The target was a probable deoxycytidylate deaminase from Endopterygota, a member of the enzyme family that converts dCMP to dUMP. Its site combined a helical surface, carrying both nonpolar and charged side chains, with neighboring loops and the end of the chain.

Target sequence: MNLSESLANMSIQNDNTEQIQKKREDYIGWTDYFMAVAFLAAKRSKDPHFQVGACIVNQDMRIVGVGYNGMPRGCSDDIYPWEKGKKKLYVCHAEMNAILNKNSSDVWGCTIYVKLFPCNECAKIIIQSGIKEVVYVSDKKAKKVEYKASRQMLKDAGVICTYVFF

The starting design was a 64-residue minibinder: GEAEAERLIIEQSIEEGVSPSWARAIAVLAAVDLAAKGRMFSDYNPEQLRQIARDAVKDSRGEN

Binder helix 2 lay against target Asp32, Met35, Ala36, Phe39, Leu40 and Lys43, while helix 3 and the tail reached target Lys115, Lys140, Phe165 and Phe166. All structures and outcomes here were predicted, and none was checked by experiment. Each mutant was made from the running best, initially the starting design, and compared with it.

Carrying p.Gly62Asp, the binder was predicted to be improved in binding. Gly62, in the binder's tail, had only grazed the target loops. The aspartate rested against target Lys115, Ser138 and Lys140, forming salt bridges with both lysines and a hydrogen bond with the serine. A carboxylate probably suited this positively charged patch, where glycine had no side chain to offer. The mutation was kept.

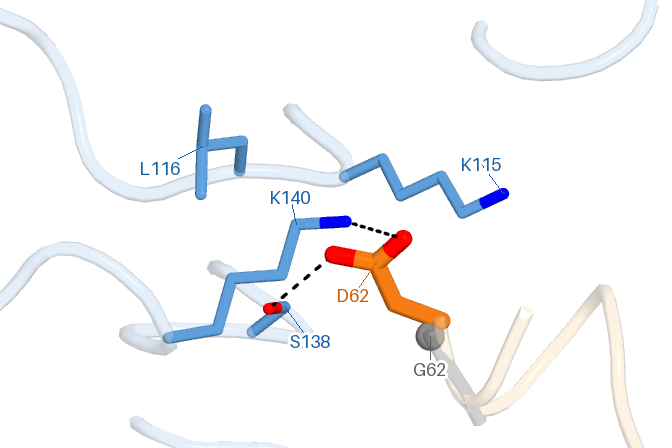
Binder p.Gly62Asp, with the old residue in gray laid onto the new pose, the new side chain in orange, and target Lys115, Leu116, Ser138 and Lys140 in blue. In every panel, a dashed line is a polar contact in that particular model; a bond that most other predictions lack is treated as absent in the text.

In the presence of p.Arg61Asn, modelled binding appeared greatly diminished. Arg61, on binder helix 3, had lain against target Phe166 and hydrogen-bonded to its backbone. Asparagine hardly reached that residue, and the salt bridge from binder Asp59 to target Lys115 also disappeared. The length of arginine seemed necessary to reach the end of the target chain, and Arg61 stayed.

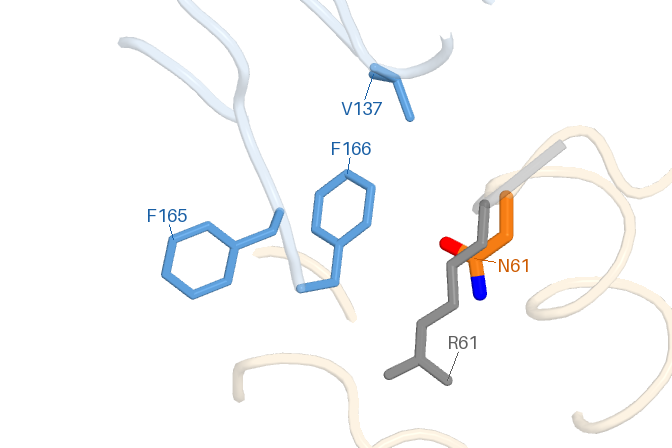
Binder p.Arg61Asn with target Val137, Phe165 and Phe166.

In simulations of the complex, the p.Trp22His mutant was predicted to bind far less favorably than the running best. Trp22, on binder helix 2, had spread across target Asp32, Met35, Ala36, Phe39 and Phe166, with a hydrogen bond from its backbone to Asp32. With histidine, the binder could not be placed reliably. The smaller, more polar ring presumably could not cover this largely nonpolar surface, and the mutant was dropped.

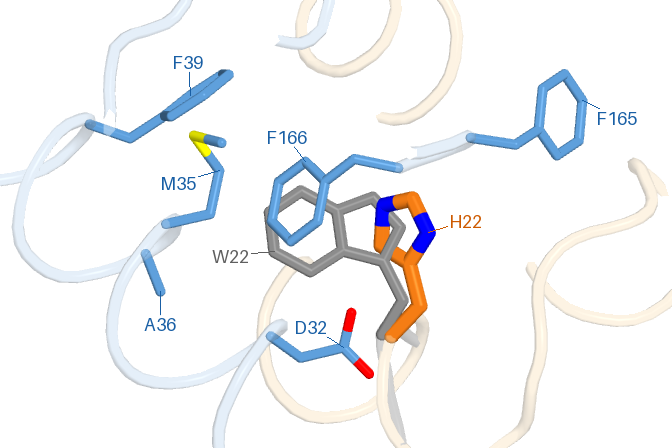
Binder p.Trp22His with target Asp32, Met35, Ala36, Phe39 and Phe166.

Given p.Arg7Gln, the binder was expected to bind much as before. Position 7 lay on binder helix 1, and neither side chain made lasting contact with the target, which may be why losing the charge mattered little. The running best retained Arg7.

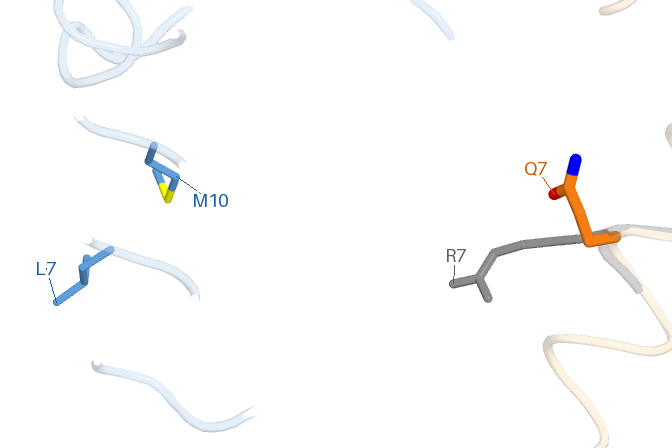
Binder p.Arg7Gln with target Leu7 and Met10.

With p.Leu29Tyr present, the binder's hold was predicted to loosen sharply. Leu29, on binder helix 2, had nestled among target Ala36, Phe39, Leu40 and Lys43. The tyrosine mutant gave no trustworthy bound arrangement, so its contacts were unknown. A long, rigid ring with a hydroxyl may have been too much for a space that fitted leucine. Leu29 was kept.

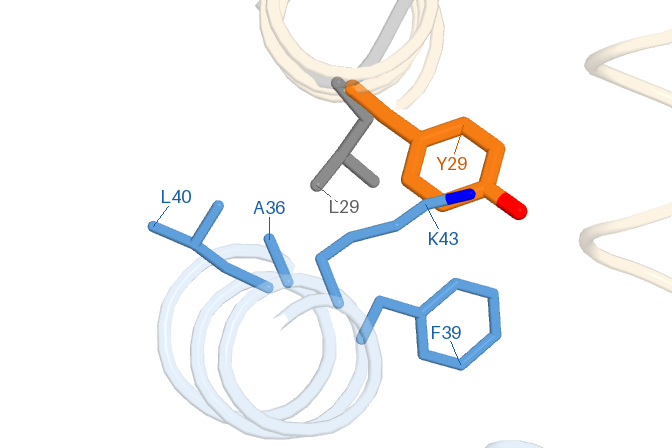
Binder p.Leu29Tyr with target Ala36, Phe39, Leu40 and Lys43.

The p.Asp33Trp mutant was predicted to bind far less avidly than the running best. Binder Asp33, a turn further along helix 2, had formed a salt bridge with target Lys43. Tryptophan removed the charge and added considerable bulk, and either change could explain why the model found no convincing placement for the binder. The mutation was discarded.

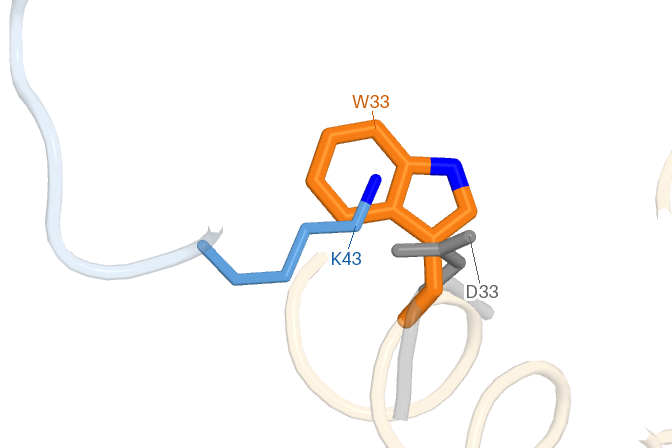
Binder p.Asp33Trp with target Lys43.

Carrying p.Ala25Val, the binder was improved in computed binding relative to the running best. Ala25, on binder helix 2, had contacted target Ile28, and valine reached target Ala36 as well. Binder Arg61 also gained contact with target Phe165. In exchange, binder Ser21 lost its hydrogen bond to the backbone of target Gly29, and binder Trp22 lost its backbone hydrogen bond to target Asp32 and its contact with Ala36. Fuller nonpolar packing apparently outweighed these losses, and Val25 joined Asp62 in the running best.

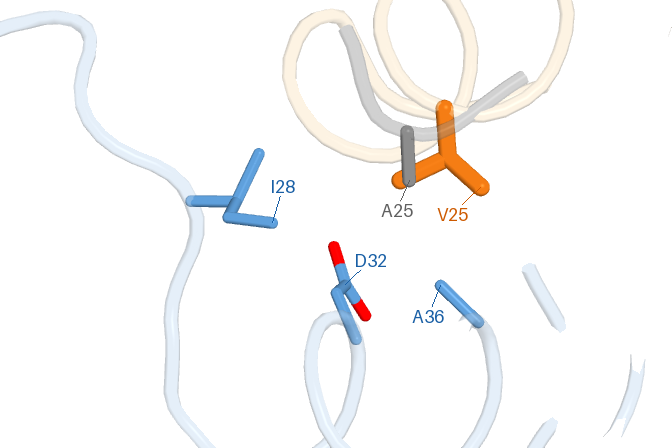
Binder p.Ala25Val with target Ile28, Asp32 and Ala36.

In the presence of p.Trp22Lys, predicted binding appeared much diminished. Lysine still touched target Asp32 and Phe166 and added a salt bridge to Asp32, but it gave up tryptophan's contacts with target Met35 and Phe39. Binder Ser60 and Arg61 came against Phe166, while binder Val18 lost contact with it. The new charge pair seemed a poor substitute for a broad aromatic ring, and Trp22 remained.

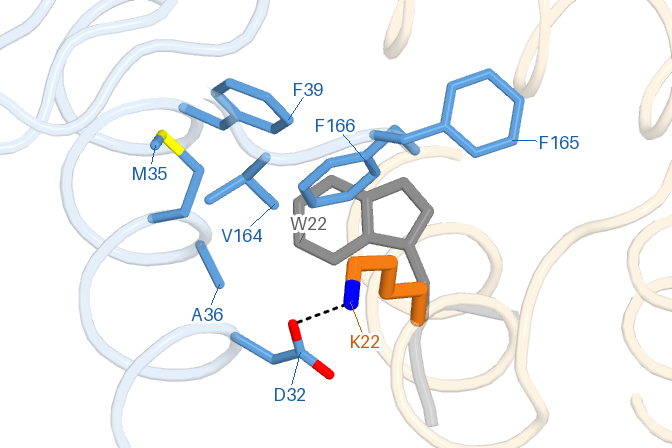
Binder p.Trp22Lys with target Asp32, Met35, Phe39 and Phe166.

In simulations, the p.Asp59Tyr mutant was computed to bind about as favorably as the running best. On binder helix 3, tyrosine preserved the backbone hydrogen bond to target Lys115 but traded aspartate's salt bridge with that lysine for packing against target Phe39. Binder Asp62 took up a salt bridge with Lys115, so gains and losses may have cancelled. The mutation was not adopted.

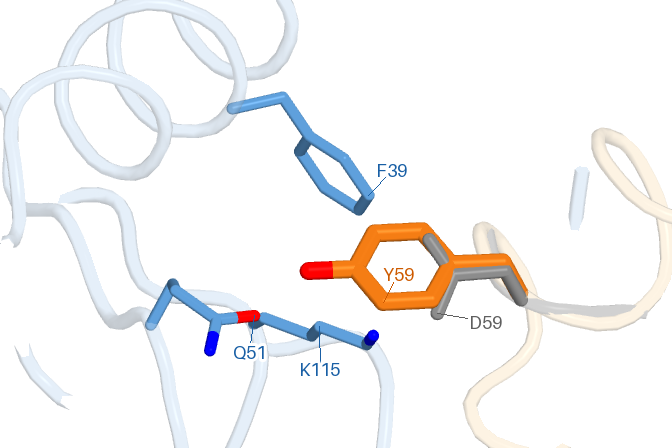
Binder p.Asp59Tyr with target Phe39, Gln51 and Lys115.

Given p.Ala30Val and p.Arg39Lys together, the binder was expected to bind about the same. Binder position 30 sat on helix 2 and position 39 in a loop. Neither engaged the target consistently before or after, so the added bulk and the exchange of positive side chains probably left the interface alone. Neither mutation was carried forward.

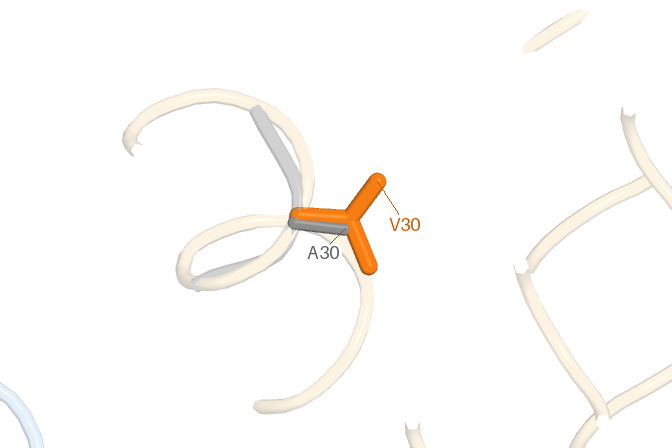
Binder p.Ala30Val, with no target residue near enough to be drawn.

With p.Arg39Lys present alone, the binder's predicted hold stayed roughly level. Lysine conserved the charge of this binder loop position and, like arginine, had no regular partner on the target. The result agreed with that of the double mutant, and the running best was unchanged.

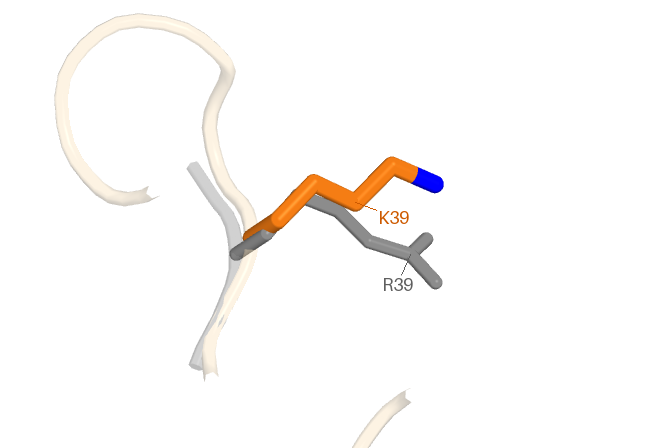
Binder p.Arg39Lys, with no target residue close enough to show.

The p.Trp22Arg mutant was computed to bind far less avidly than the running best. Arginine lay against target Asp32 and Phe166, made a salt bridge with Asp32 and hydrogen-bonded to the backbone of target Phe165. As with lysine, the contacts with target Met35 and Phe39 were lost, and binder Ser60 and Arg61 replaced Val18 against Phe166. Together with the histidine result, this suggested that the position needed a large hydrophobic face more than extra polar bonds. Trp22 was retained.

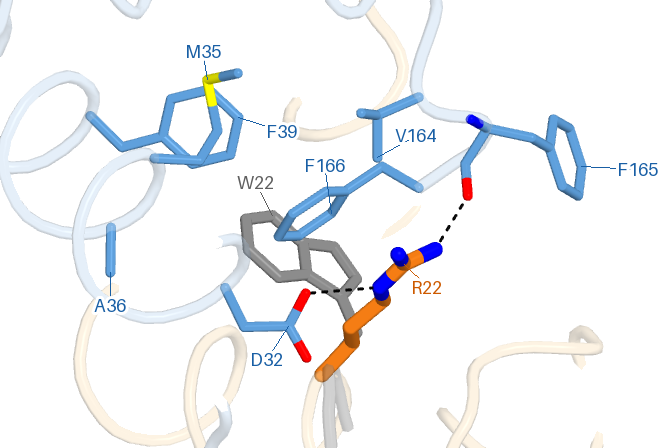
Binder p.Trp22Arg with target Asp32, Met35, Phe39, Phe165 and Phe166.

Carrying p.Arg50Lys and p.Asp59Tyr, the binder was essentially unchanged in predicted binding. Position 50, on binder helix 3, had no stable target contact with either residue. Tyr59 again exchanged the salt bridge to target Lys115 for contact with target Phe39, while binder Asp62 paired with the lysine. Hydrogen bonds returned between binder Ser21 and the backbone of target Gly29, and between the backbone of binder Trp22 and target Asp32. They brought no evident net benefit, and both mutations were set aside.

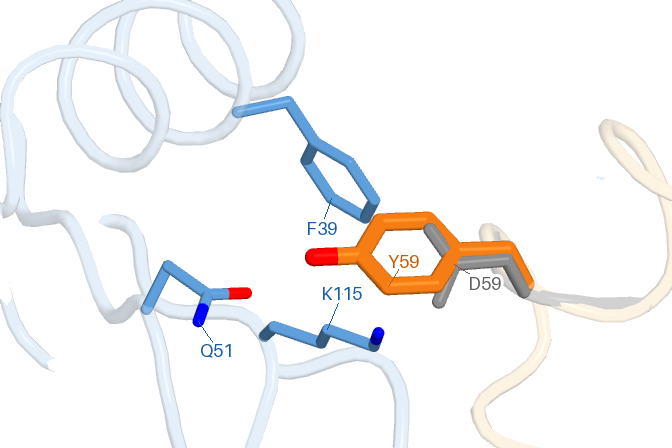
Binder p.Asp59Tyr in the double mutant, with target Phe39, Gln51 and Lys115.

In the presence of p.Val32Ile, modelled binding appeared largely unaffected. Binder Val32, on helix 2, had leaned on target Leu40, whereas the larger isoleucine only brushed Leu40 and Lys43. Binder Trp22 regained contact with target Ala36, and binder Val25 lost contact with target Ile28. The extra carbon seemed to redistribute the packing without improving it, and valine stayed.

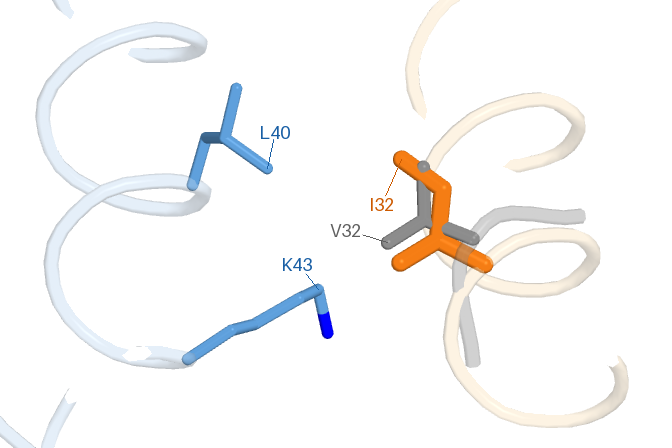
Binder p.Val32Ile with target Leu40 and Lys43.

In simulations, the p.Asp62Gly mutant was predicted to bind less favorably than the running best. Binder Asp62 had been lying against target Lys115, Ser138 and Lys140, with a hydrogen bond to Ser138 and a salt bridge to Lys140. Reverting to glycine left only glancing contacts. This supported the inference that the aspartate still contributed alongside binder Val25, and Asp62 was kept.

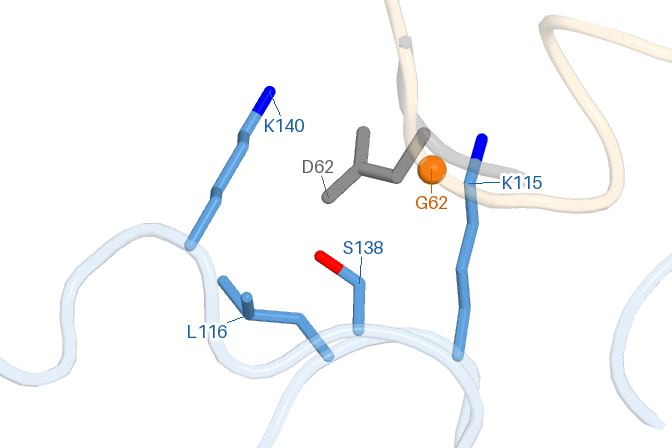
Binder p.Asp62Gly with target Lys115, Leu116, Ser138 and Lys140.

Given p.Ser60Met, the binder was expected to bind worse. Ser60, on binder helix 3, had sat against target Phe39. Methionine reached both Phe39 and Phe166, and binder Trp22 gained contact with target Ala36. These added contacts did not explain the decline, although a long side chain may have been awkward to accommodate here. Ser60 remained.

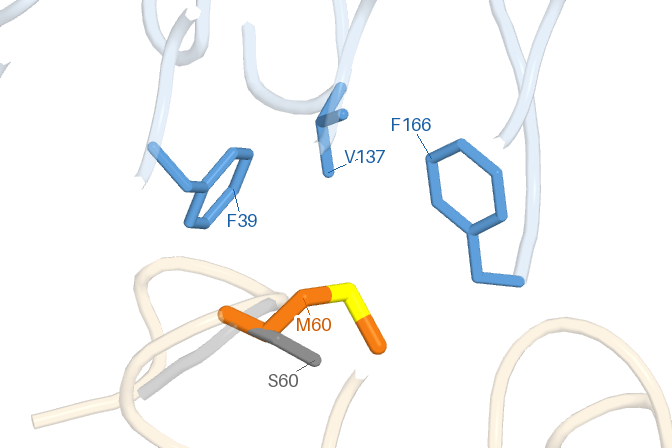
Binder p.Ser60Met with target Phe39, Val137 and Phe166.

With p.Ser13Ala and p.Ser19Thr present, the binder's hold was predicted to tighten. Position 13, on binder helix 1, had no persistent target contact in either form, and both serine and threonine at loop position 19 only skimmed target Asp32 and Phe166. The contacts therefore did not account for the gain. Alanine might have steadied the helix, or threonine the loop, but neither was tested alone. Both were kept.

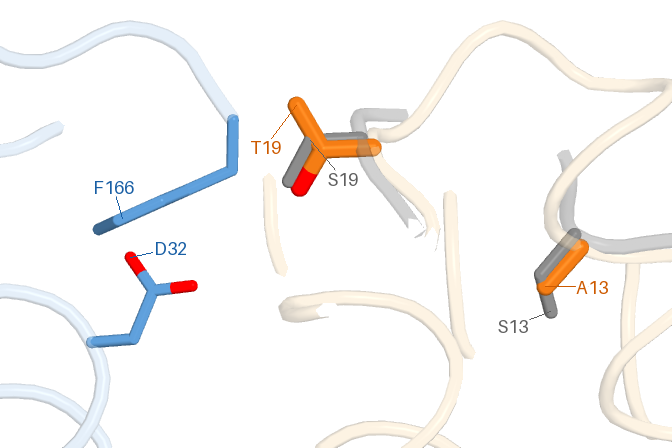
Binder p.Ser19Thr and p.Ser13Ala with target Asp32 and Phe166.

The best design overall combined p.Ser13Ala, p.Ser19Thr, p.Ala25Val and p.Gly62Asp. It was predicted to bind far better than the starting design, and its interface was modelled with confidence.

Final sequence: GEAEAERLIIEQAIEEGVTPSWARVIAVLAAVDLAAKGRMFSDYNPEQLRQIARDAVKDSRDEN

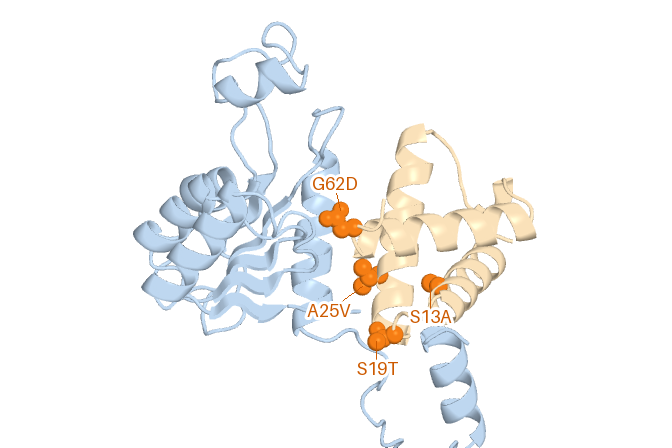
The whole final complex, with the target in pale blue, the binder in pale orange and the side chains that differed from the start as orange spheres.

The predictions favored a binder with a closely fitted hydrophobic face on helix 2. This meant a broad aromatic Trp22 over target Met35, Phe39 and Phe166, a small branched Val25 against target Ile28 and Ala36, and an aliphatic Leu29 among target Phe39, Leu40 and Lys43. Around that face, they favored acidic residues opposite the target's lysines, with binder Asp33 at Lys43 and binder Asp62 at the patch formed by Lys115, Ser138 and Lys140. On binder helix 3, they preferred a small Ser60 and a long Arg61 that reached the backbone of target Phe166. Binder Ala13 and Thr19 were favored as a pair, for reasons that remained unclear.

Binder position 59 tolerated aspartate or tyrosine, and position 32 valine or isoleucine, while the mutations tried at positions 7, 30, 39 and 50 made little predicted difference. The changes to avoid in the binder were polar or positively charged replacements for Trp22, even those that added a salt bridge, along with bulky aromatics at 29 or 33, methionine at 60, the shorter asparagine at 61 and loss of the acidic side chain at 62.